# Substitutions in a nanobody designed against a phage gp36-like protein

The target was a phage gp36-like protein from Sporomusaceae, or possibly one domain of it.

Target sequence: MIYCFIDDIRDELLKKLVTEDDLQEAGNEIDDLARSLNVNPAKIPNPAPNTVKKLAAALTLTITARNSSLMNASGDGEDAYEKKRQVWAKEVDRLSRMITPELLLGGNPPEKRRFPMTVEMKRA

Starting nanobody, numbered sequentially along the chain: QVQLVESGGGLVQAGGSLRLSCAASGSIISTGLTGWYRQAPGKQRELVAAILSNGNIQYADSVKGRFTLSRDNAKNTVYLQMNSLKPEDTAVYYCNVQRRSSYWGQGTQVTVSS

This is the structural model for those sequences.
């Protein structure tokens, strides 16, 4: 599933290098994140919730920057793509921590306790 | 220069149908991520439907089963068949192609009366 499109992207250097494969790989990572939280990716709304779209954009830019840095390994330049990859990877980390099952499904923050339950963790 | 020209909008009663067309100057439709967006007054522009280069089509949940996106590469045109129209579908509809840059048409108004 693609959760963001090129028009959602705000990094002008990397935007010109984004491919559809990059968008799809980012979507696959969001699907994997959803499964790790016991959410069926098919239940994620389309359009996706705004935080999910932002995460998809940051993932895309991380992927694009990684691919562009690898292609530029013997080229000219100061490794600007690796610097951008690091910036967007930090944003991915930040946004990924915000993702909950309710947020993936477009719902409000849960009213019930969101802290890990000791009993549940010990059962695992 | 890439130009996108939408047509087929208009006024229709709820339950009716319209077919939108988007013609491009050049072969951009077959080589880009192509689709339709819509924007209602006071709302953000939202994706309606997009066709990927592998032929897969993604629809917004609000239109799934009612709208059909198709592409005619020979005519460099993409179509949106809109059936079972609802007042909530009232918006300006924009053709969009995304290939390194984003290309937009001027928009075509669709108004669905109850």
């Amino acid at each position: 599933m693609i959760y963001c499109f090129i028009d959602d992207i705000r990094d002008e250097l990397l935007k010109k290098l984004v491919t559809e494969d990059d968008l799809q790989e980012a979507g696959n990572e969001i699907d994997d994140l959803a499964r790790s939280l016991n959410v069926n990716p098919a239940k994620i709304p389309n359009p996706a919730p705004n935080t999910v779209k932002k995460l998809a954009a940051a993932l895309t830019l991380t992927i694009t920057a990684r691919n562009s840095s690898l292609m530029n390994a013997s080229g000219d330049g100061e490794d600007a793509y690796e610097k951008k990859r690091q910036v967007w990877a930090k944003e991915v980390d930040r946004l990924s921590r915000m993702i909950t099952p309710e947020l993936l499904l477009g719902g409000n923050p849960p009213e019930k306790r969101r802290f890990p339950m000791t009993v549940e963790m010990k059962r695992a | 220069q890439v130009q996108l020209v939408e047509s087929g909008g208009g006024l229709v009663q709820a339950g009716g149908s319209l077919r939108l067309s988007c013609a491009a100057s050049g072969s951009i439709i077959s080589t880009g991520l192509t689709g339709w967006y819509r924007q209602a007054p006071g709302k953000q522009r939202e994706l309606v439907a997009a066709i990927l280069s592998n032929g897969n089509i993604q629809y917004a949940d609000s239109v799934k089963g009612r709208f059909t996106l198709s592409r005619d590469n020979a005519k460099n045109t993409v179509y949106l068949q809109m059936n079972s129209l609802k007042p909530e579908d009232t918006a300006v509809y924009y053709c969009n192609v995304q290939r390194r840059s984003s290309y937009w048409g001027q928009g075509t108004q669709v108004t669905v009366s109850s």

All structures and effects on binding described here were computational predictions, and none was measured.

## Q58Y

Q58Y, in the binder's CDR2, was predicted to be highly damaging relative to the starting design, which served as the template. Q58 had rested against target I2 and hydrogen-bonded to its backbone. The candidate could not be placed reliably on the target, perhaps because tyrosine, in these surroundings, could not make up for that bond.

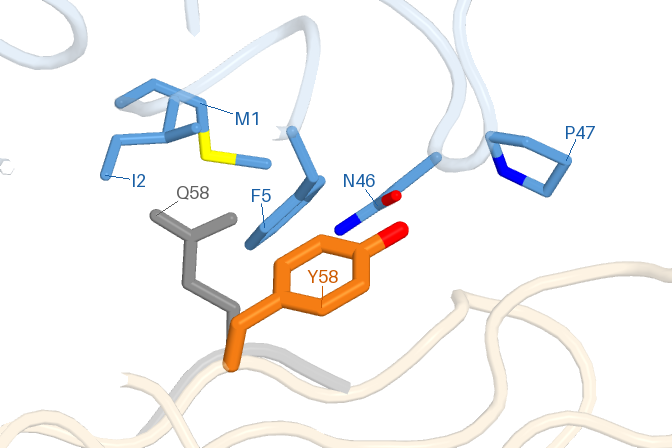
Q58Y laid onto the template's pose near target M1, I2, F5 and N46, with the old side chain gray, the new one orange and target residues blue. In every panel, a dashed line is a polar contact in that particular model; the text goes by what most predictions agree on, which may be fewer bonds.

## S53G

S53G, in CDR2, gave a large predicted loss. Serine had hydrogen-bonded to target E20 through both its backbone and its side chain, and no dependable binding mode emerged without it. Glycine lacks the hydroxyl that suits a carboxylate and may also have loosened the loop.

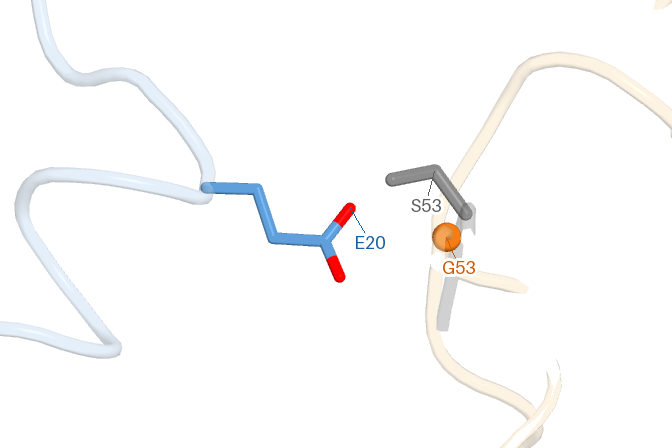
S53G beside target E20.

## L33R/Q98Y/S102K

Together, L33R/Q98Y/S102K were predicted to destabilize the complex severely. Binder L33 had lain against target F5, while in CDR3, Q98 had hydrogen-bonded to the backbone of target I6 and D7, and binder S102 to target D7. The new arrangement was uncertain. Placing a charge in a hydrophobic contact and disrupting the hydrogen bonds were both plausible causes, but could not be separated.

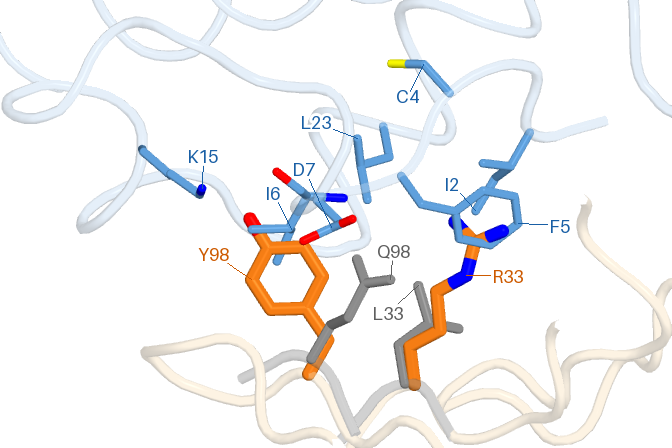
Q98Y and L33R superimposed on the template's pose near target F5, I6 and D7.

## L52P

L52P, in CDR2, was predicted to be tolerated, with no clear change, and was not carried forward. Leucine had contacted target I2 and E20, whereas proline reached only I2. Binder Q98 also lost its hydrogen bond to the backbone of target D7. A compact nonpolar residue against target I2 was apparently sufficient here.

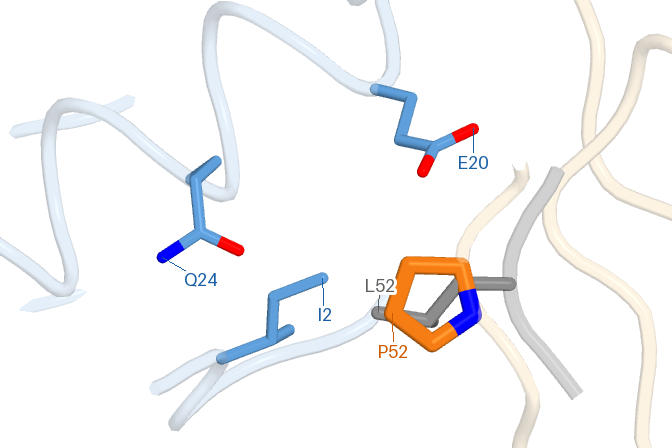
L52P with target I2, E20 and Q24.

## Q58G

The Q58G candidate was predicted to bind far more weakly than the template. Glycine removed the side chain that had both touched target I2 and bonded to its backbone. No trustworthy complex was obtained, which suggested that those interactions helped to position the nanobody.

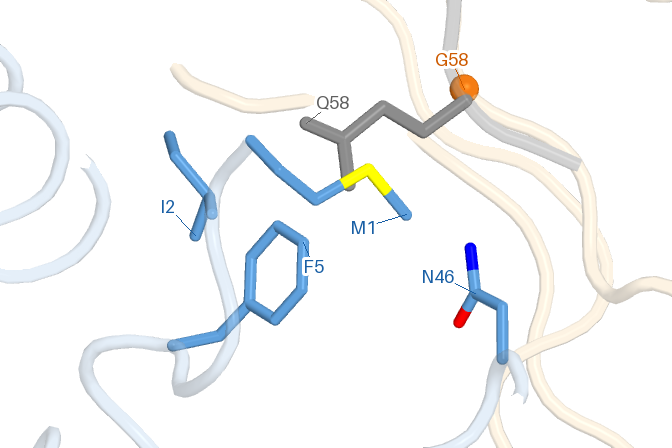
Q58G overlaid on the template's pose beside target M1, I2, F5 and N46.

## Q58W

Q58W was computed to be strongly unfavorable. Glutamine's contacts with target I2 gave way to an ill-defined interface. Tryptophan offers ample hydrophobic surface, but its rigid indole may have been unable to fit or to reproduce the amide's hydrogen bond.

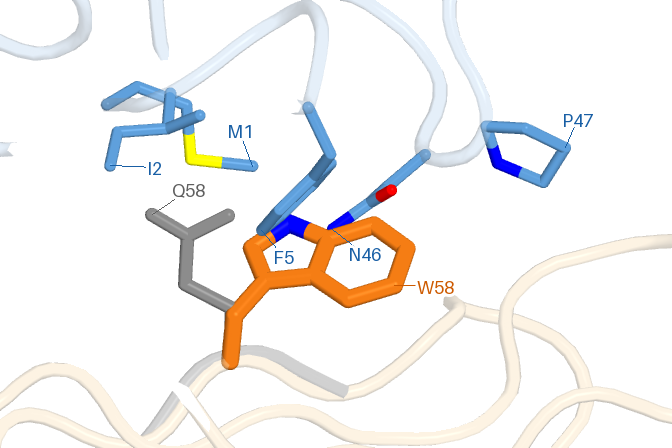
Q58W laid onto the template's pose among target M1, I2, F5, N46 and P47.

## L33W/L52M/Y59F

A large predicted loss followed L33W/L52M/Y59F. In the template, binder L33 had met target F5, binder L52 had met target I2 and E20, and the backbone of binder Y59 had bonded to target N46. The candidate's placement was unreliable. Crowding by tryptophan was one possible explanation, although no substitution was isolated.

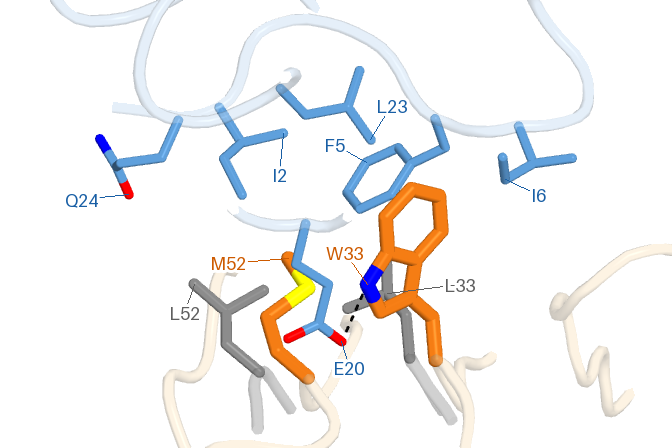
L33W and L52M near target I2, F5, I6 and E20.

## R100Y

R100Y, in CDR3, was predicted to be damaging. Arginine had only grazed target I6, K15 and K16, yet with tyrosine the nanobody had no well-defined position. Such marginal contacts did not explain the result.

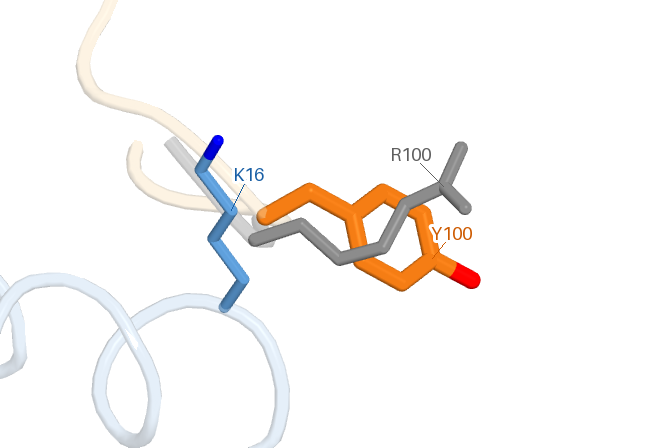
R100Y beside target K16.

## L33V/A50I/L52G

L33V/A50I/L52G was predicted to destabilize the complex greatly. Binder L33 and A50 had shared the surface of target F5, and binder L52 had covered target I2 and E20. No credible arrangement emerged for the candidate. Shortening two side chains while enlarging a third may have spoiled the fit, even though no polar group was added.

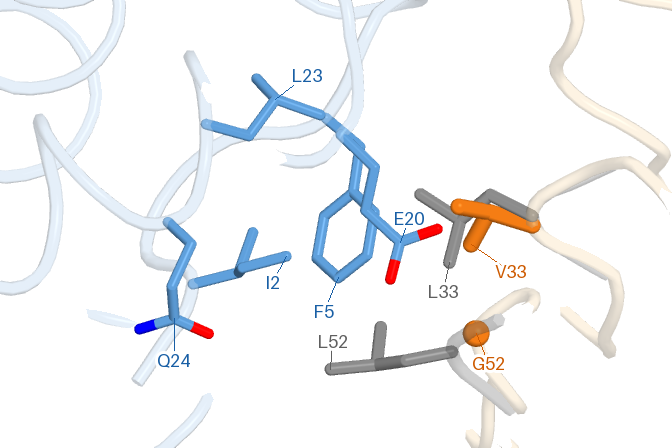
L33V and L52G overlaid on the template's pose near target I2, F5 and E20.

## L52Y

With L52Y, the nanobody was predicted to bind much more weakly. Leucine had fitted against target I2 and E20, but tyrosine's contacts could not be established. Since proline had been tolerated, the aromatic ring was possibly too large for this site.

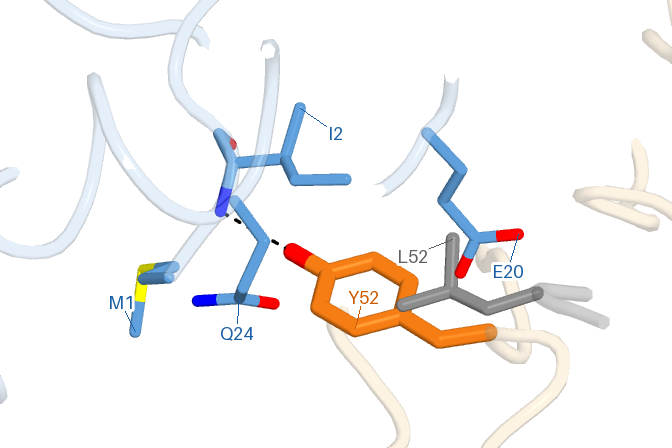
L52Y with target M1, I2, E20 and Q24.

## R100M

R100M was computed to be highly unfavorable. Methionine kept a flexible chain but removed the charge of an arginine that had only brushed target I6, K15 and K16. The binding mode became uncertain, for reasons that these contacts did not reveal.

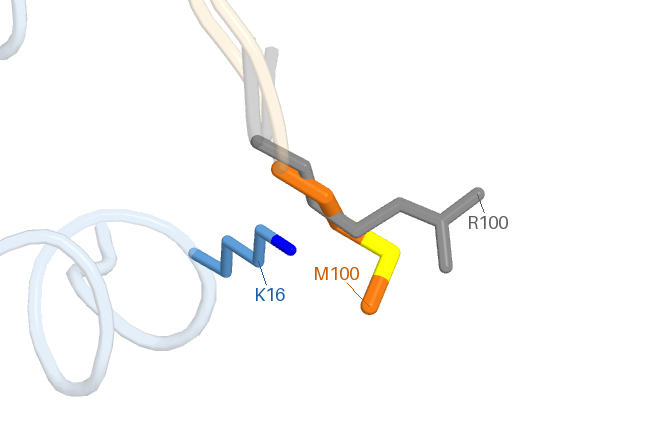
R100M next to target K16.

## R100H

R100H was predicted to be advantageous, and this candidate became the template. Histidine kept arginine's light contact with target K15 and K16 but no longer reached target I6. A mostly neutral side chain might ease repulsion from the two lysines. Tyrosine and methionine had also removed the charge, however, so histidine's size or polarity presumably mattered as well. The contacts did not settle the cause.

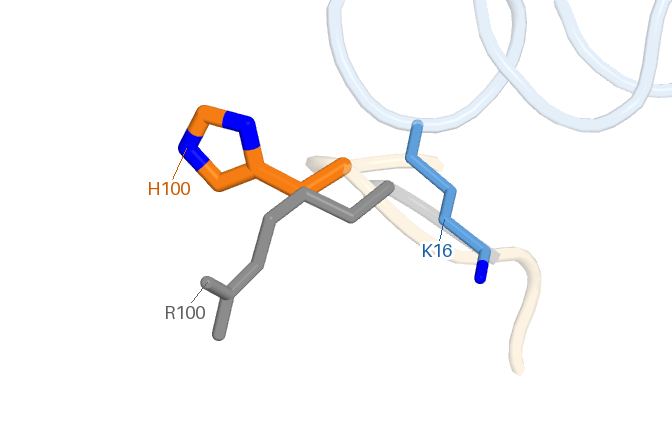
R100H alongside target K16.

## Q58N

On the template carrying H100, Q58N produced a large predicted loss. Glutamine had lain against target M1 and I2 and hydrogen-bonded to the I2 backbone, whereas the candidate could not be positioned with confidence. Asparagine carries the same amide on a chain one methylene shorter, so insufficient reach was a likely explanation.

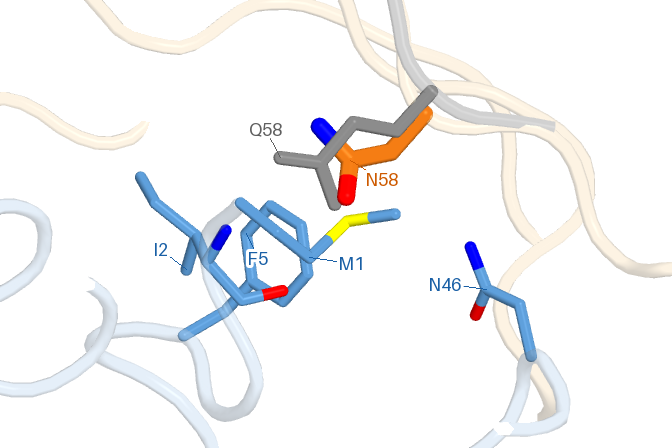
Q58N superimposed on the template's pose beside target M1, I2, F5 and N46.

## L52H

L52H was predicted to be severely damaging. No reliable interface replaced the one in which leucine had touched target I2 and E20. As with tyrosine, a flat ring bearing polar atoms seemed to suit this site less well than the aliphatic surface of leucine or proline.

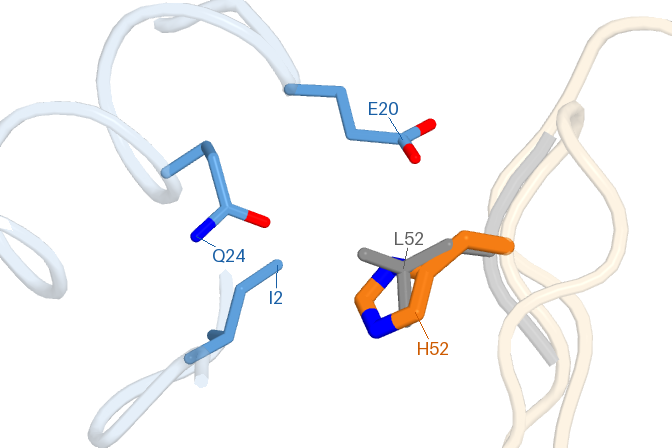
L52H laid onto the template's pose near target I2, E20 and Q24.

## G32S/A50P/Q58Y

G32S/A50P/Q58Y gave a large predicted gain, and all three substitutions joined H100 in the template. In CDR1, S32 lightly touched target E20, where glycine had made no steady contact, and the backbone of binder L33 gained a hydrogen bond to that same glutamate. Binder P50 kept alanine's contact with target F5. Binder Y58 gave up the hydrogen bond to target I2, but lay against target M1, I2 and now F5, and bonded through its own backbone to target N46.

The aromatic ring plausibly suited this hydrophobic patch, yet Q58Y alone had been a large predicted loss in the starting design. Its effect therefore seemed to depend on context, with S32, P50 or the previously adopted H100 perhaps allowing it to fit. No single substitution could be credited.

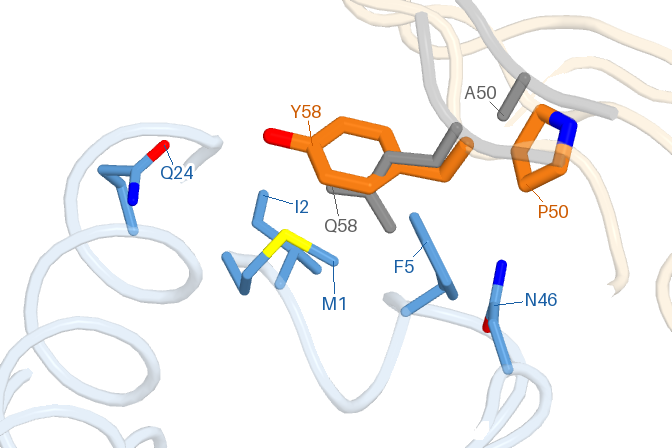
Q58Y and A50P with target M1, I2, F5, Q24 and N46.

## S32G/P50F/Y59F

Against the new template, S32G/P50F/Y59F was computed to be strongly unfavorable. Binder G32 still skimmed target E20, binder F50 still met target F5, and binder L33 gained contact with target I6. However, binder positions 58 and 59 both lost their backbone hydrogen bonds to target N46, which F59 now scarcely reached.

Removing tyrosine's hydroxyl would not directly break a backbone bond. The bulky F50 may instead have displaced this segment, although the three substitutions were not separated.

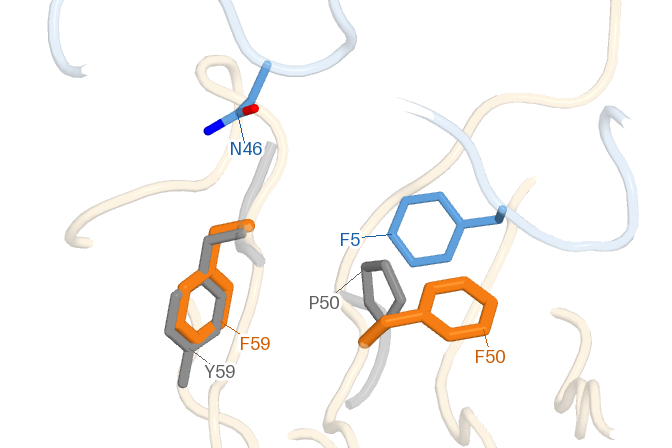
P50F and Y59F beside target F5 and N46.

## L33I

L33I was predicted to stabilize the complex and was adopted into the template. Leucine had contacted target F5 and formed a backbone hydrogen bond to target E20. Isoleucine lost that bond but nestled against target F5, I6 and E20, while binder L52 gained contact with target F5. The two side chains are of equal size, so branching nearer the backbone probably improved the fit enough to offset the lost bond.

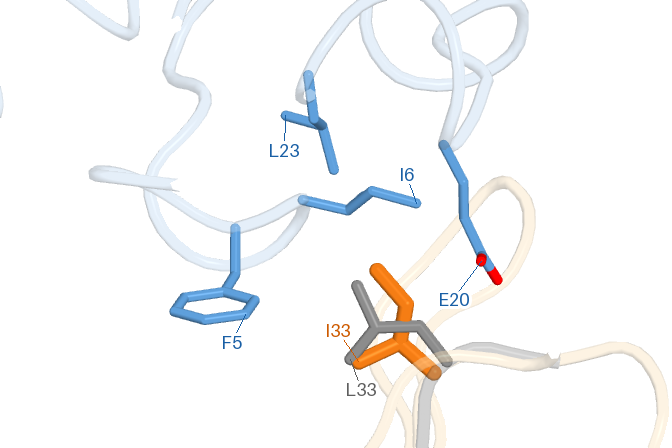
L33I among target F5, I6, E20 and L23.

## Q98W

The Q98W candidate was predicted to bind far more weakly. Glutamine had sat against target I6 and D7 and hydrogen-bonded to their backbone, and its replacement left the complex poorly defined. An amide can both donate and accept hydrogen bonds, a role that the bulkier, donor-only indole was unlikely to fill.

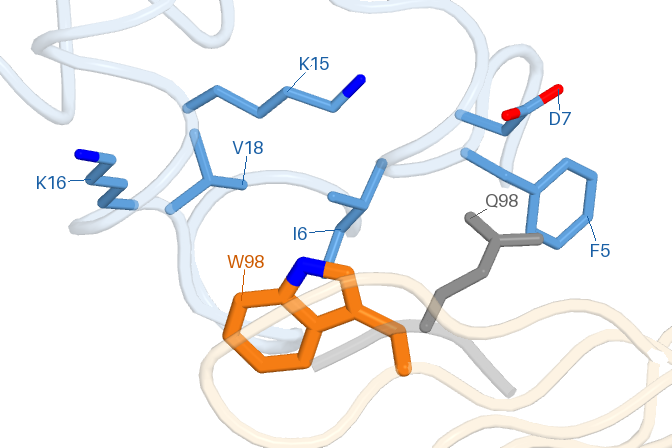
Q98W overlaid on the template's pose near target F5, I6, D7 and K15.

## T31D/Y58F/S102F

T31D/Y58F/S102F was predicted to be very damaging, and the template was retained. Binder T31 had made no steady contact, binder Y58 had engaged target M1, I2, F5 and N46, and binder S102 had touched and hydrogen-bonded to target D7. The candidate's contacts could not be assigned reliably. Replacing a hydroxyl with a nonpolar ring beside target D7 was a plausible cost, but the new charge or the missing tyrosine hydroxyl could also have contributed.

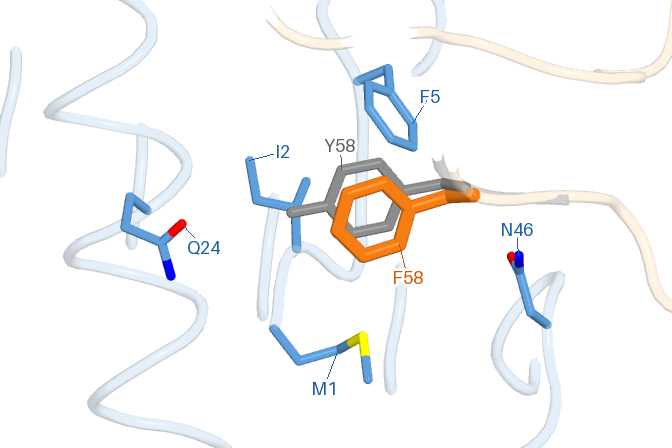
Y58F with target M1, I2, F5, Q24 and N46.

## G32S/L33I/A50P/Q58Y/R100H

The best design overall carried G32S/L33I/A50P/Q58Y/R100H. It was predicted to bind far more tightly than the starting nanobody, and its interface was modelled with confidence.

Final sequence: QVQLVESGGGLVQAGGSLRLSCAASGSIISTSITGWYRQAPGKQRELVAPILSNGNIYYADSVKGRFTLSRDNAKNTVYLQMNSLKPEDTAVYYCNVQRHSSYWGQGTQVTVSS

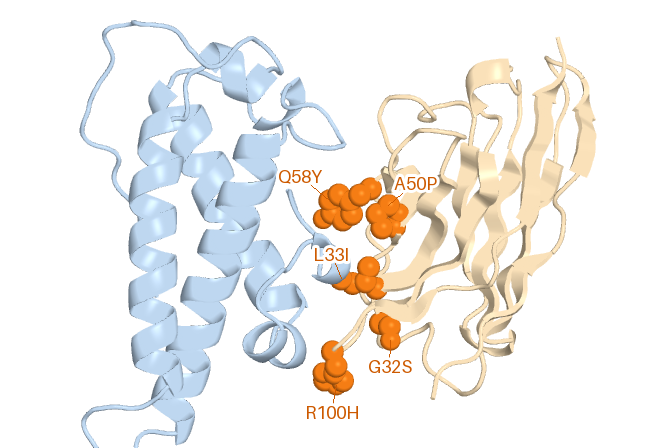
The whole final complex, with the target pale blue, the binder pale orange and the side chains that differ from the start as orange spheres.

The predictions favored a closely fitted hydrophobic surface around target F5, supplied by binder I33, L47, P50, L52 and Y58 and extending to target M1, I2 and I6. Isoleucine was preferred to leucine at binder position 33, and leucine or proline suited position 52. The best designs kept position 50 compact, as alanine or proline. Position 58 favored glutamine over every single replacement, and tyrosine was part of a predicted gain only alongside S32, P50 and H100.

Around this patch, the predictions favored well-placed hydrogen bonds. These ran from the small hydroxyl side chains of binder S53 and S102 to target E20 and D7 respectively, from the amide of binder Q98 to the backbone of target I6 and D7, and from binder D61 and the backbone of Y58 and Y59 to target N46. Histidine was the preferred residue at binder position 100, and in the final model it bonded to the backbone of target K16.

The predictions argued against tyrosine or histidine at binder position 52, glycine at 53, glycine, asparagine or tryptophan at 58, tryptophan at 98, and tyrosine or methionine at 100. Bulkier residues at 33, 50 and 102 also accompanied large predicted losses, although only in combination with other substitutions.